# Side-chain changes in a nanobody against a Roseobacter DUF2493 protein

Target, a DUF2493 domain-containing protein from an unclassified Roseobacter (possibly one domain of it): MFEAKELLNRHDREQAERNKVEGPKIAITGDADAKDCREIYRILDQTFAKYPDMVLCHKGHGKGVERIAATWARNNKVRQILFRPNWQGHGKAAPFKANDAIIAAKPIGALIFGGNGVAINLGQKAEANGIKVGEFTAE

Starting binder, a 117-residue nanobody: QVQLQESGGGLVQAGGSLRLSCAASGSTSDITRMGWYRQAPGKQRELVAVIGVFSTTYADSVKGRFTISRDNAKNTVYLQMDSLRPEDTAVYYCNALSGPLGDSEYWGQGTQVTVSS

Backbone model:
Amino acid sequence: MFEAKELLNRHDREQAERNKVEGPKIAITGDADAKDCREIYRILDQTFAKYPDMVLCHKGHGKGVERIAATWARNNKVRQILFRPNWQGHGKAAPFKANDAIIAAKPIGALIFGGNGVAINLGQKAEANGIKVGEFTAE
Amino acid sequence: QVQLQESGGGLVQAGGSLRLSCAASGSTSDITRMGWYRQAPGKQRELVAVIGVFSTTYADSVKGRFTISRDNAKNTVYLQMDSLRPEDTAVYYCNALSGPLGDSEYWGQGTQVTVSS
Repeated sequence: MFEAKELLNRHDREQAERNKVEGPKIAITGDADAKDCREIYRILDQTFAKYPDMVLCHKGHGKGVERIAATWARNNKVRQILFRPNWQGHGKAAPFKANDAIIAAKPIGALIFGGNGVAINLGQKAEANGIKVGEFTAE
Repeated sequence: QVQLQESGGGLVQAGGSLRLSCAASGSTSDITRMGWYRQAPGKQRELVAVIGVFSTTYADSVKGRFTISRDNAKNTVYLQMDSLRPEDTAVYYCNALSGPLGDSEYWGQGTQVTVSS
């Protein structure tokens, strides 16, 4: 009971924080094994130049494209919204459900750097909802 | 700044084939999508095929007959057009989108494709 109550309160706080963030949302994901930040930084710099009040949306992955993008956002003082997968609630479907949450937040665009199933899924869902998609390589 | 140079247009009999090429030069590292559009006399410009890093899109009217491909090392896109029909007669334009979400758009001058009966 106590731990379930704490999990619900954390979820509510995270949702409230997502609702407070203003500015055009840019989703990003890609290859979890990517190590080269140069192309990712170049593309993010271009996006930031066009949308200086942008908010970066991603799943908070601790590796690859999302880790590199999170570092970029901190270095450039760009706010981030994290849509962390709920593995306890959704198991293997968790990252796909997190993609649904990203799309539901109505980003103006999605940047996809390489990838496989989960990354492709975000791009497909974005396109199906009329959200612009940029595709790039990752190394 | 991107410049697009098209080649490969011409006159061909129905049932024949042509291969269009479009070479991009200039600031090409920012190109995210390239493709082909066409415009027949008295009609609006229409999508033929587009290629990104992971995906391709074809107009329904050309699926199974046209194939788009890309050589990233040469910054060149190709359109292989097979089983050509008189209805494919048009000016074909190369298109490139630059910037993360296609923020800048570049067009070639167009190349005429004429398919005779």

The site combines target strands carrying Gly109 to Ile112 and Val133 to Phe136 with helical residues, among them Ile43, Gln46, Lys50 and Glu127. At the start, the nanobody's CDR2 lies against target Glu135, its CDR3 reaches Gln46, Lys50 and Leu111, and Arg33 in CDR1 forms a salt bridge with target Glu127. Numbering is sequential along each chain and follows no antibody scheme. All structures and binding effects described here are computed, and none has been measured.

## CDR2 along the Glu135 strand

Introduced into the binder in the first trial, Val53→Ala gives an improved predicted affinity. Alanine keeps valine's backbone hydrogen bond and contact with target Glu135 but no longer reaches Phe136. The pose shifts, bringing binder Asp103 against target Tyr51 and breaking the salt bridge of binder Arg33. The smaller side chain may let the nanobody settle more favorably, and the mutation is kept.

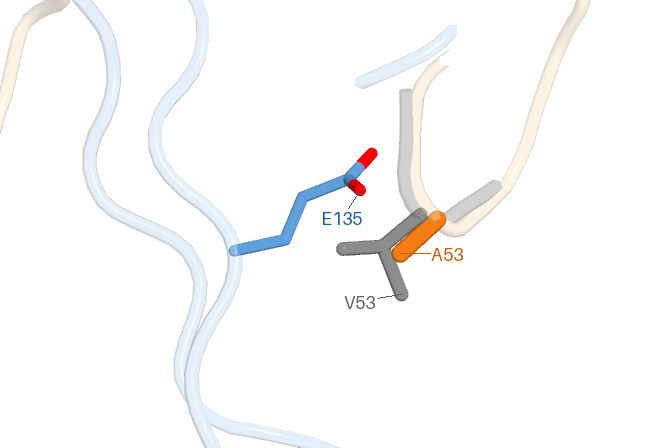
Val53→Ala near target Glu135, with the old binder laid onto the new pose, the old side chain gray, the new one orange and target residues blue. These views use one predicted model apiece and draw its polar contacts as dashes; the discussion ignores those that don't recur across predictions.

Phe54→Leu renders the binder more potent at binding the target in the prediction. Phenylalanine rests against target Glu135 and makes a backbone hydrogen bond to it. Leucine loses that bond but, as the pose shifts again, contacts Gly114, Glu135, Phe136 and Thr137. Binder Ala53 moves from Glu135 to Phe136, and Leu101 regains contact with target Lys132. A flexible aliphatic group may fit here better than a flat ring, and Leu54 is carried forward.

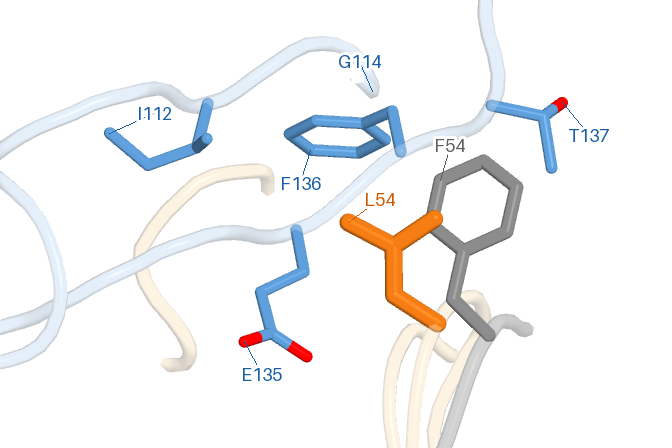
Phe54→Leu among target Ile112, Gly114, Glu135, Phe136 and Thr137, with the old binder laid onto the new pose.

Binding after Ala53→Pro is predicted to be reduced. Alanine lies against target Phe136, whereas proline meets Glu135 instead. Proline also restricts the backbone and lacks an amide hydrogen, either of which could be costly so close to a target strand. Ala53 stays.

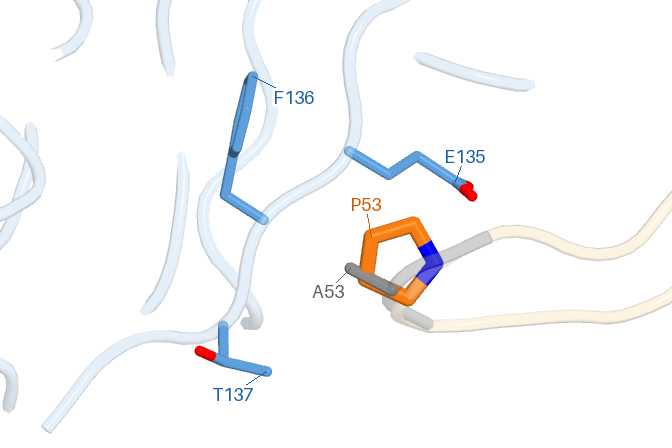
Ala53→Pro beside target Glu135, Phe136 and Thr137.

With Gly52→Lys, the computed affinity improves. Glycine has no lasting contact with the target, but lysine forms a salt bridge with Glu127 and lies against Glu135. Binder Leu54 also gains a backbone hydrogen bond to Glu135. A long, positively charged side chain plausibly suits this acidic patch, and Lys52 joins the best design so far.

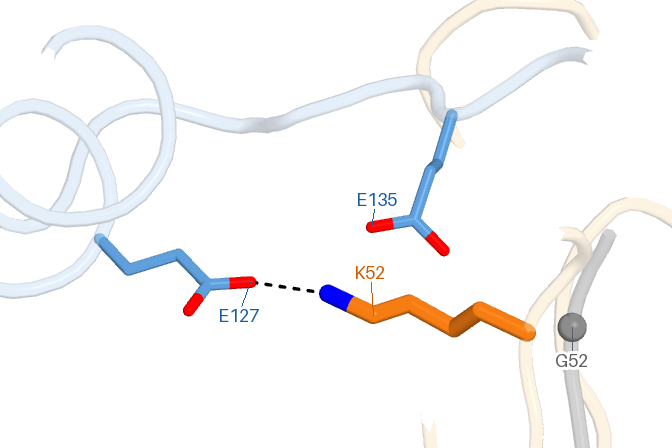
Gly52→Lys with target Glu127 and Glu135.

## CDR3 between the helix and the strands

Pro100→Leu renders the binder far less potent in the model. Proline sits against Ile43 and Gln46 on the target helix, while the leucine variant cannot be placed reliably on the target. Proline's compact ring may both fit the helix and hold CDR3 in shape, so it is retained.

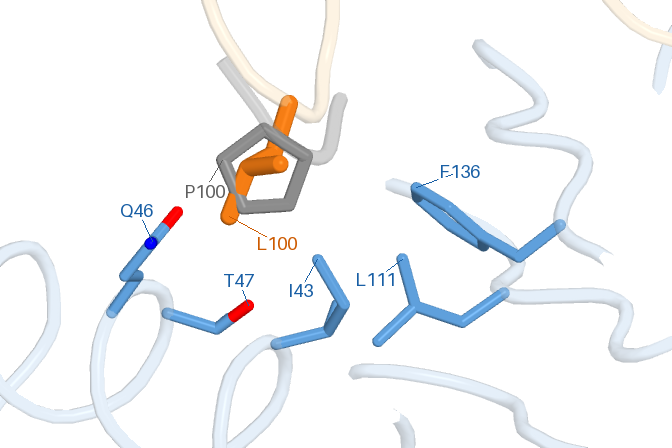
Pro100→Leu near target Ile43, Gln46, Thr47, Leu111 and Phe136.

Predicted binding after Leu101→Trp is sharply reduced. Leucine contacts target Gly109, Leu111 and Lys132. Tryptophan keeps these, adds Ile26, Thr47, Tyr51 and Val133, and hydrogen-bonds to the backbone of Ala110, while binder Asp103 loses its hydrogen bond to Tyr51. The wider contact does not explain the result, though the bulky ring may strain the surrounding fit. The mutation is dropped.

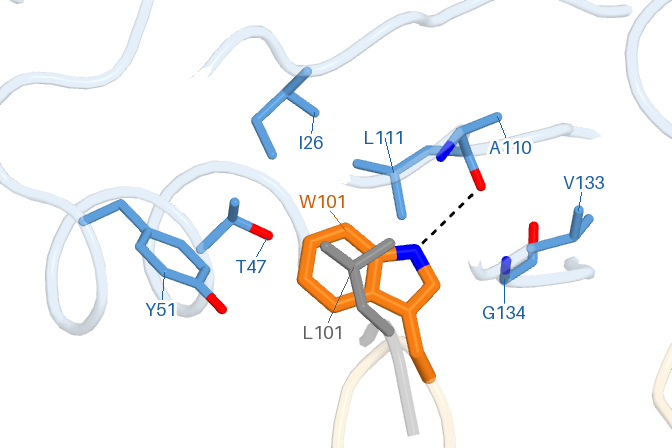
Leu101→Trp among target Ile26, Thr47, Tyr51, Ala110, Leu111, Val133 and Gly134.

Placed at the same position, Leu101→Val compromises the predicted affinity. Valine still meets target Gly109 and Leu111 but trades Lys132 for Ile26, and binder Asp103 loses its salt bridge with Lys132. The shorter side chain seems to fill the space less well, and leucine remains.

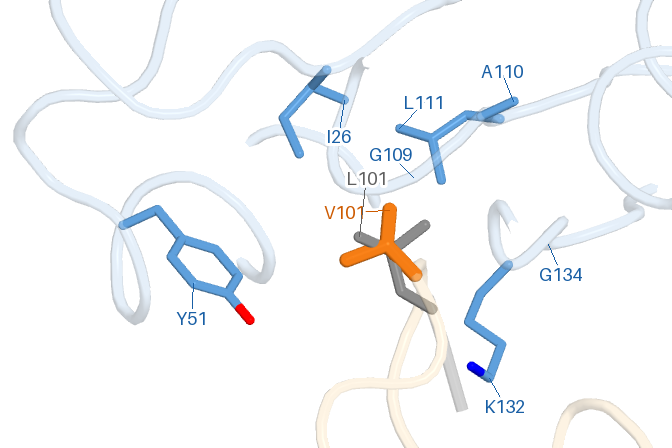
Leu101→Val with target Ile26, Tyr51, Gly109, Ala110, Leu111, Lys132 and Gly134.

Leu101→Glu is expected to make the binder much less potent, and the variant has no dependable binding mode. Although target Lys132 is nearby, leucine's surroundings at Gly109 and Leu111 are largely nonpolar, and burying a carboxylate there is probably costly. Glutamate is not adopted.

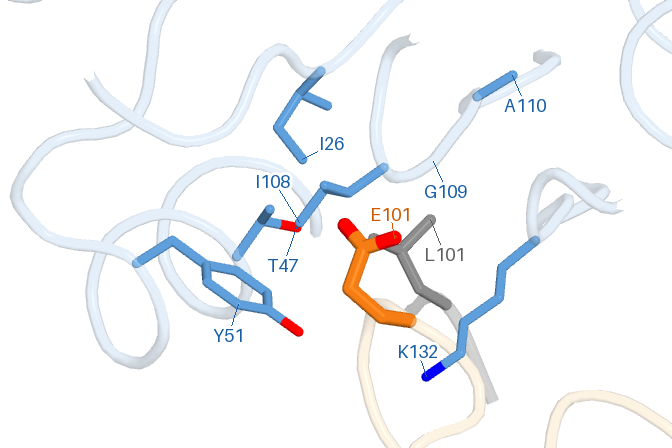
Leu101→Glu, laid onto the earlier design's pose, with target Ile26, Thr47, Tyr51, Ile108, Gly109, Ala110 and Lys132.

Modelled binding after Asp103→Val is weaker. Aspartate forms salt bridges with target Lys50 and Lys132 and a hydrogen bond with Tyr51. Valine can make none of these and only grazes Lys50 and Tyr51. This basic patch appears to prefer a negative charge, and Asp103 stays in place.

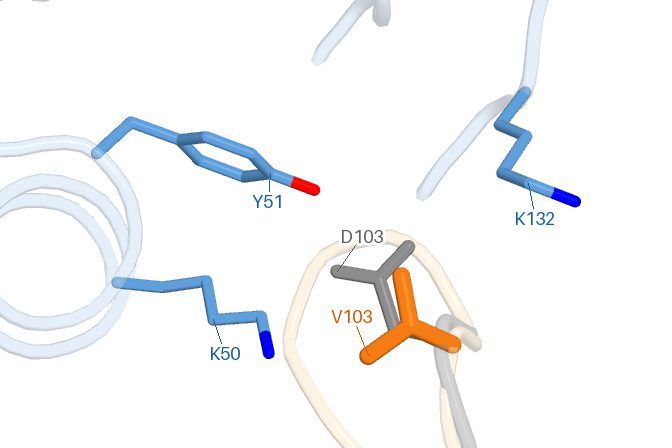
Asp103→Val near target Lys50, Tyr51 and Lys132.

## Position 53 and its CDR2 neighbors

Introduced into the best design so far, Ala53→Thr lowers the predicted affinity. Alanine now rests against both target Glu135 and Phe136, whereas threonine just brushes Glu135 and Thr137. Binder Lys52 loses its close contact with Glu135, and Leu54 loses both its backbone bond to Glu135 and its contact with Phe136. The substitution seems to unseat the loop and is discarded.

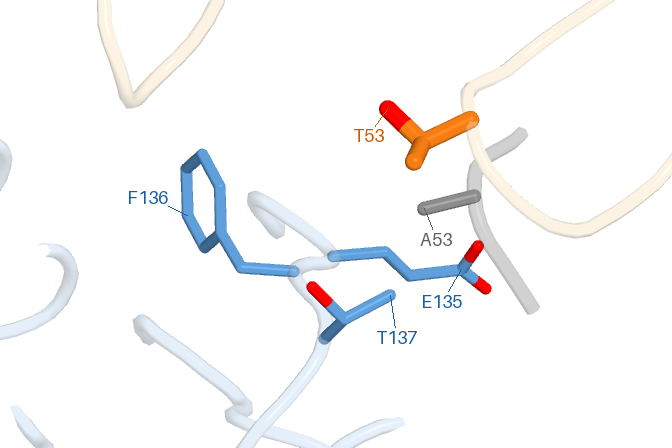
Ala53→Thr beside target Glu135, Phe136 and Thr137.

Ala53→Ser renders the binder far less potent in the prediction. Serine loses target Phe136 and makes only glancing contact with Glu135. Binder Lys52 no longer lies against Glu135, and both Leu54 and Ser55 lose their hydrogen bonds to it. Serine is little larger than alanine, so its polar hydroxyl is a likelier cause than bulk. Alanine is kept.

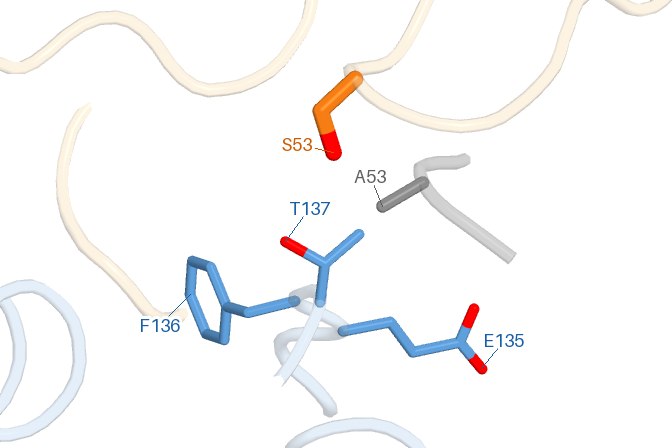
Ala53→Ser beside target Glu135, Phe136 and Thr137.

Binding after Ala53→Ile is computed to be reduced. Isoleucine keeps target Phe136 but loses Glu135, and binder residues 52, 54 and 55 give up the same interactions as with serine. Nonpolar character is therefore not sufficient. Taken together, the variants suggest that the loop sits best when residue 53 is both small and nonpolar, and Ala53 remains.

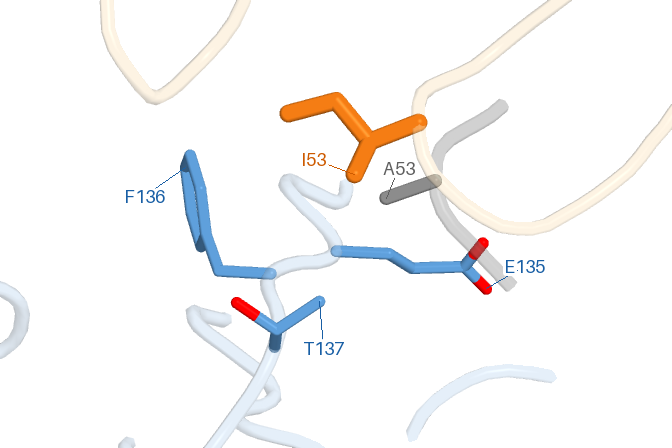
Ala53→Ile beside target Glu135, Phe136 and Thr137.

## Position 101 against Gly109 and Leu111

Leu101→Gln gives a severely compromised predicted affinity. Leucine's fit against target Gly109, Leu111 and Lys132 gives way to an uncertain placement of the whole binder. Glutamine is neutral and similar to leucine in size, which suggests that polarity is unwelcome here even without a charge. The mutation is set aside.

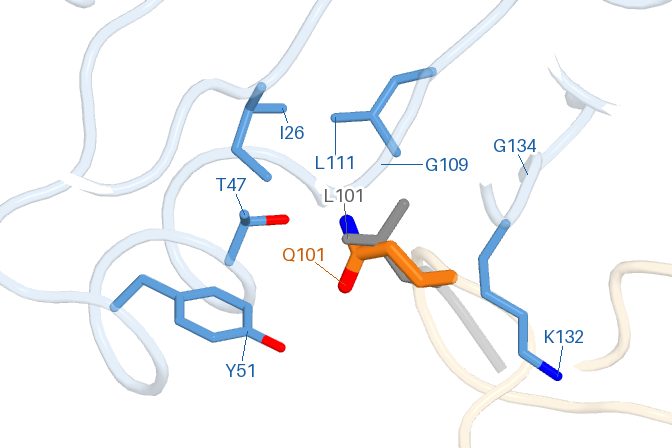
Leu101→Gln with target Ile26, Thr47, Tyr51, Gly109, Leu111, Lys132 and Gly134.

Leu101→Tyr leaves the binder much less potent in the model, again without a trustworthy pose from which to read contacts. As with tryptophan, a large, rigid ring may be the wrong shape for the space that leucine occupies. Leu101 is retained.

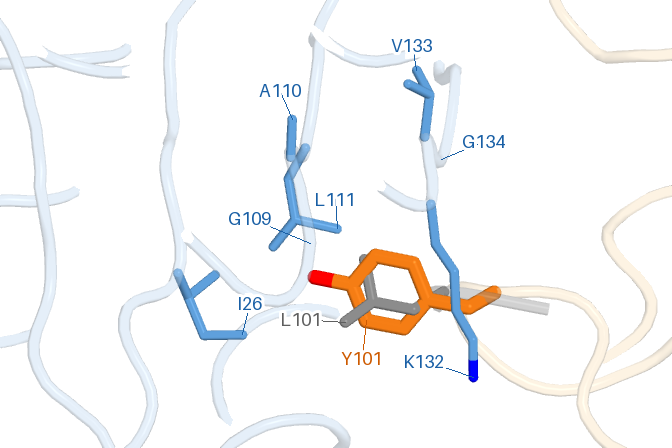
Leu101→Tyr with target Ile26, Gly109, Ala110, Leu111, Lys132, Val133 and Gly134.

## CDR1 and CDR2 around Phe136

Predicted binding after Thr32→Ile is improved. Both versions of this CDR1 residue lie against target Phe136, so the contacts alone do not explain the difference. Replacing a hydroxyl with hydrocarbon may offer the aromatic ring a better nonpolar surface. Ile32 is carried forward.

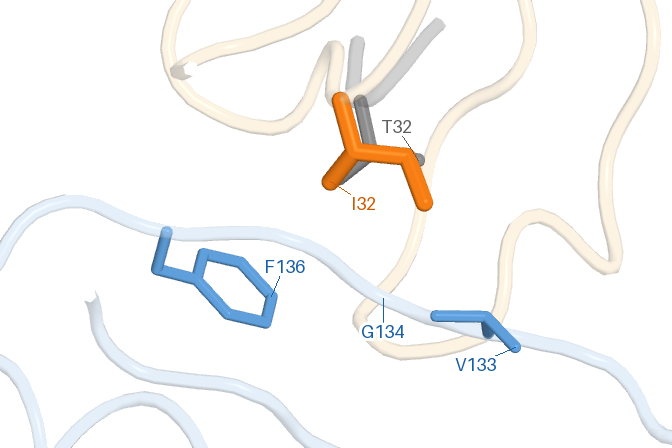
Thr32→Ile near target Val133, Gly134 and Phe136.

Leu54→Phe, which restores the starting residue, lowers the computed affinity. Phenylalanine keeps leucine's contacts with target Gly114 and Glu135 and the backbone hydrogen bond, and it also reaches Ile112. No lost contact accounts for the outcome, but it agrees with the earlier comparison of these residues. Leu54 stays.

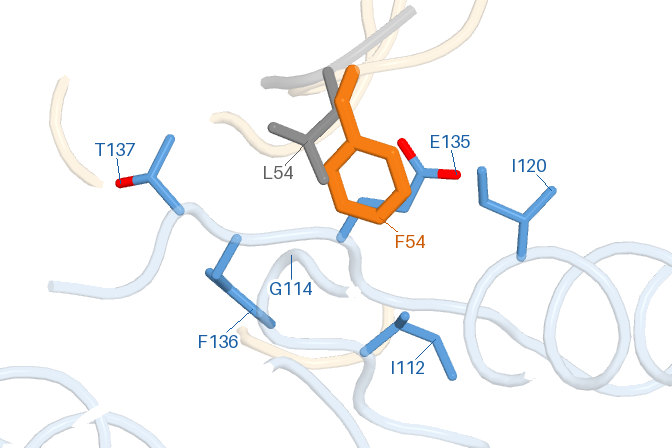
Leu54→Phe among target Ile112, Gly114, Ile120, Glu135, Phe136 and Thr137.

## CDR2 and CDR3 together

Leu54→Val/Ser55→Arg/Leu101→Phe/Asp103→Trp renders the binder far less potent in the prediction. Val54 loses leucine's backbone bond and only skims target Glu135 and Thr137, while Arg55 replaces serine's hydrogen bond to Glu135 with a salt bridge. Phe101 adds Ile26 and Ala110 to leucine's partners. Trp103 lies against Thr47, Lys50 and Tyr51 but forfeits aspartate's salt bridges and hydrogen bond. Binder Lys52 and Ala53 also lose close contacts along the Glu135 strand. A loosened CDR2 and the missing charge may both contribute, but this trial cannot separate the mutations, and none is kept.

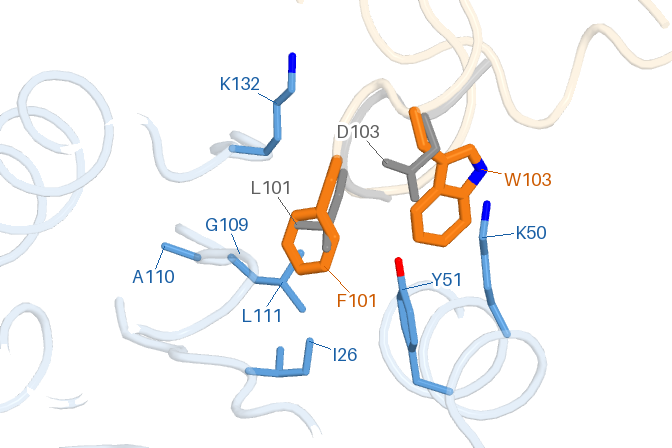
Leu101→Phe/Asp103→Trp with target Ile26, Lys50, Tyr51, Gly109, Ala110, Leu111 and Lys132.

Binding after Ser55→Thr/Leu97→Gly/Asp103→Glu/Ser104→Ile is predicted to improve. Thr55 keeps serine's hydrogen bond to target Glu135, adds a backbone bond to it, and nestles against Glu135 and Ile120. Glu103 retains the salt bridge with Lys50 and lies against Lys132, but lacks aspartate's salt bridge with Lys132 and hydrogen bond to Tyr51. Ile104 lightly touches Lys50, where serine had no stable contact, and residue 97 has none before or after.

Elsewhere, binder Leu54 gains target Ile112, while Asp30 loses a hydrogen bond to Gln46 and Pro100 loses Ile43. Closer seating of CDR2 could explain the gain, although no single mutation can be credited. The whole set is kept.

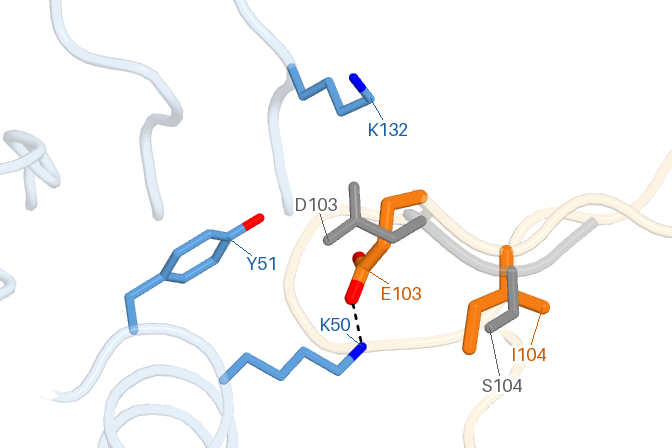
Asp103→Glu/Ser104→Ile near target Lys50, Tyr51 and Lys132.

## The resulting interface

The best design overall carries Thr32→Ile/Gly52→Lys/Val53→Ala/Phe54→Leu/Ser55→Thr/Leu97→Gly/Asp103→Glu/Ser104→Ile. It is predicted to bind far better than the starting nanobody, and its interface is modelled with confidence.

Final sequence: QVQLQESGGGLVQAGGSLRLSCAASGSTSDIIRMGWYRQAPGKQRELVAVIKALTTTYADSVKGRFTISRDNAKNTVYLQMDSLRPEDTAVYYCNAGSGPLGEIEYWGQGTQVTVSS

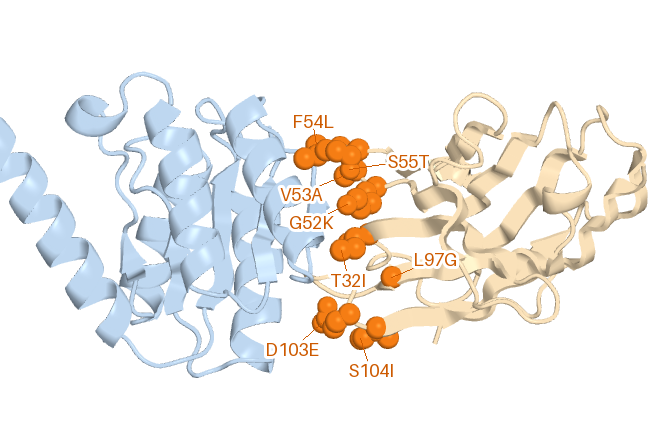
The whole final complex, with the target pale blue, the binder pale orange and side chains that differ from the start shown as orange spheres.

## What the predictions favor at this site

Along the target's Glu135 strand, the predictions favor a closely seated CDR2. Position 52 benefits from lysine, which in the final model forms salt bridges with Glu127 and Glu135. Position 53 favors the small, nonpolar alanine, and position 54 favors leucine over phenylalanine. Threonine at 55 hydrogen-bonds to Glu135, though it is tested only in combination. In CDR1, nonpolar Ile32 suits target Phe136, and Asp30 pairs with target Arg42 in the final model.

In CDR3, the predictions favor proline at 100 against the target helix, leucine at 101 against Gly109, Leu111 and Lys132, and an acidic residue at 103 facing Lys50. They argue against polar, branched or proline side chains at 53, leucine at 100, and loss of the charge at 103. At 101, polar, acidic and large aromatic residues carry heavy predicted penalties, and the shorter valine a milder one. Extra contacts alone are a poor guide, since Trp101 and Phe54 each touch more of the target than leucine does and are still predicted to bind less well.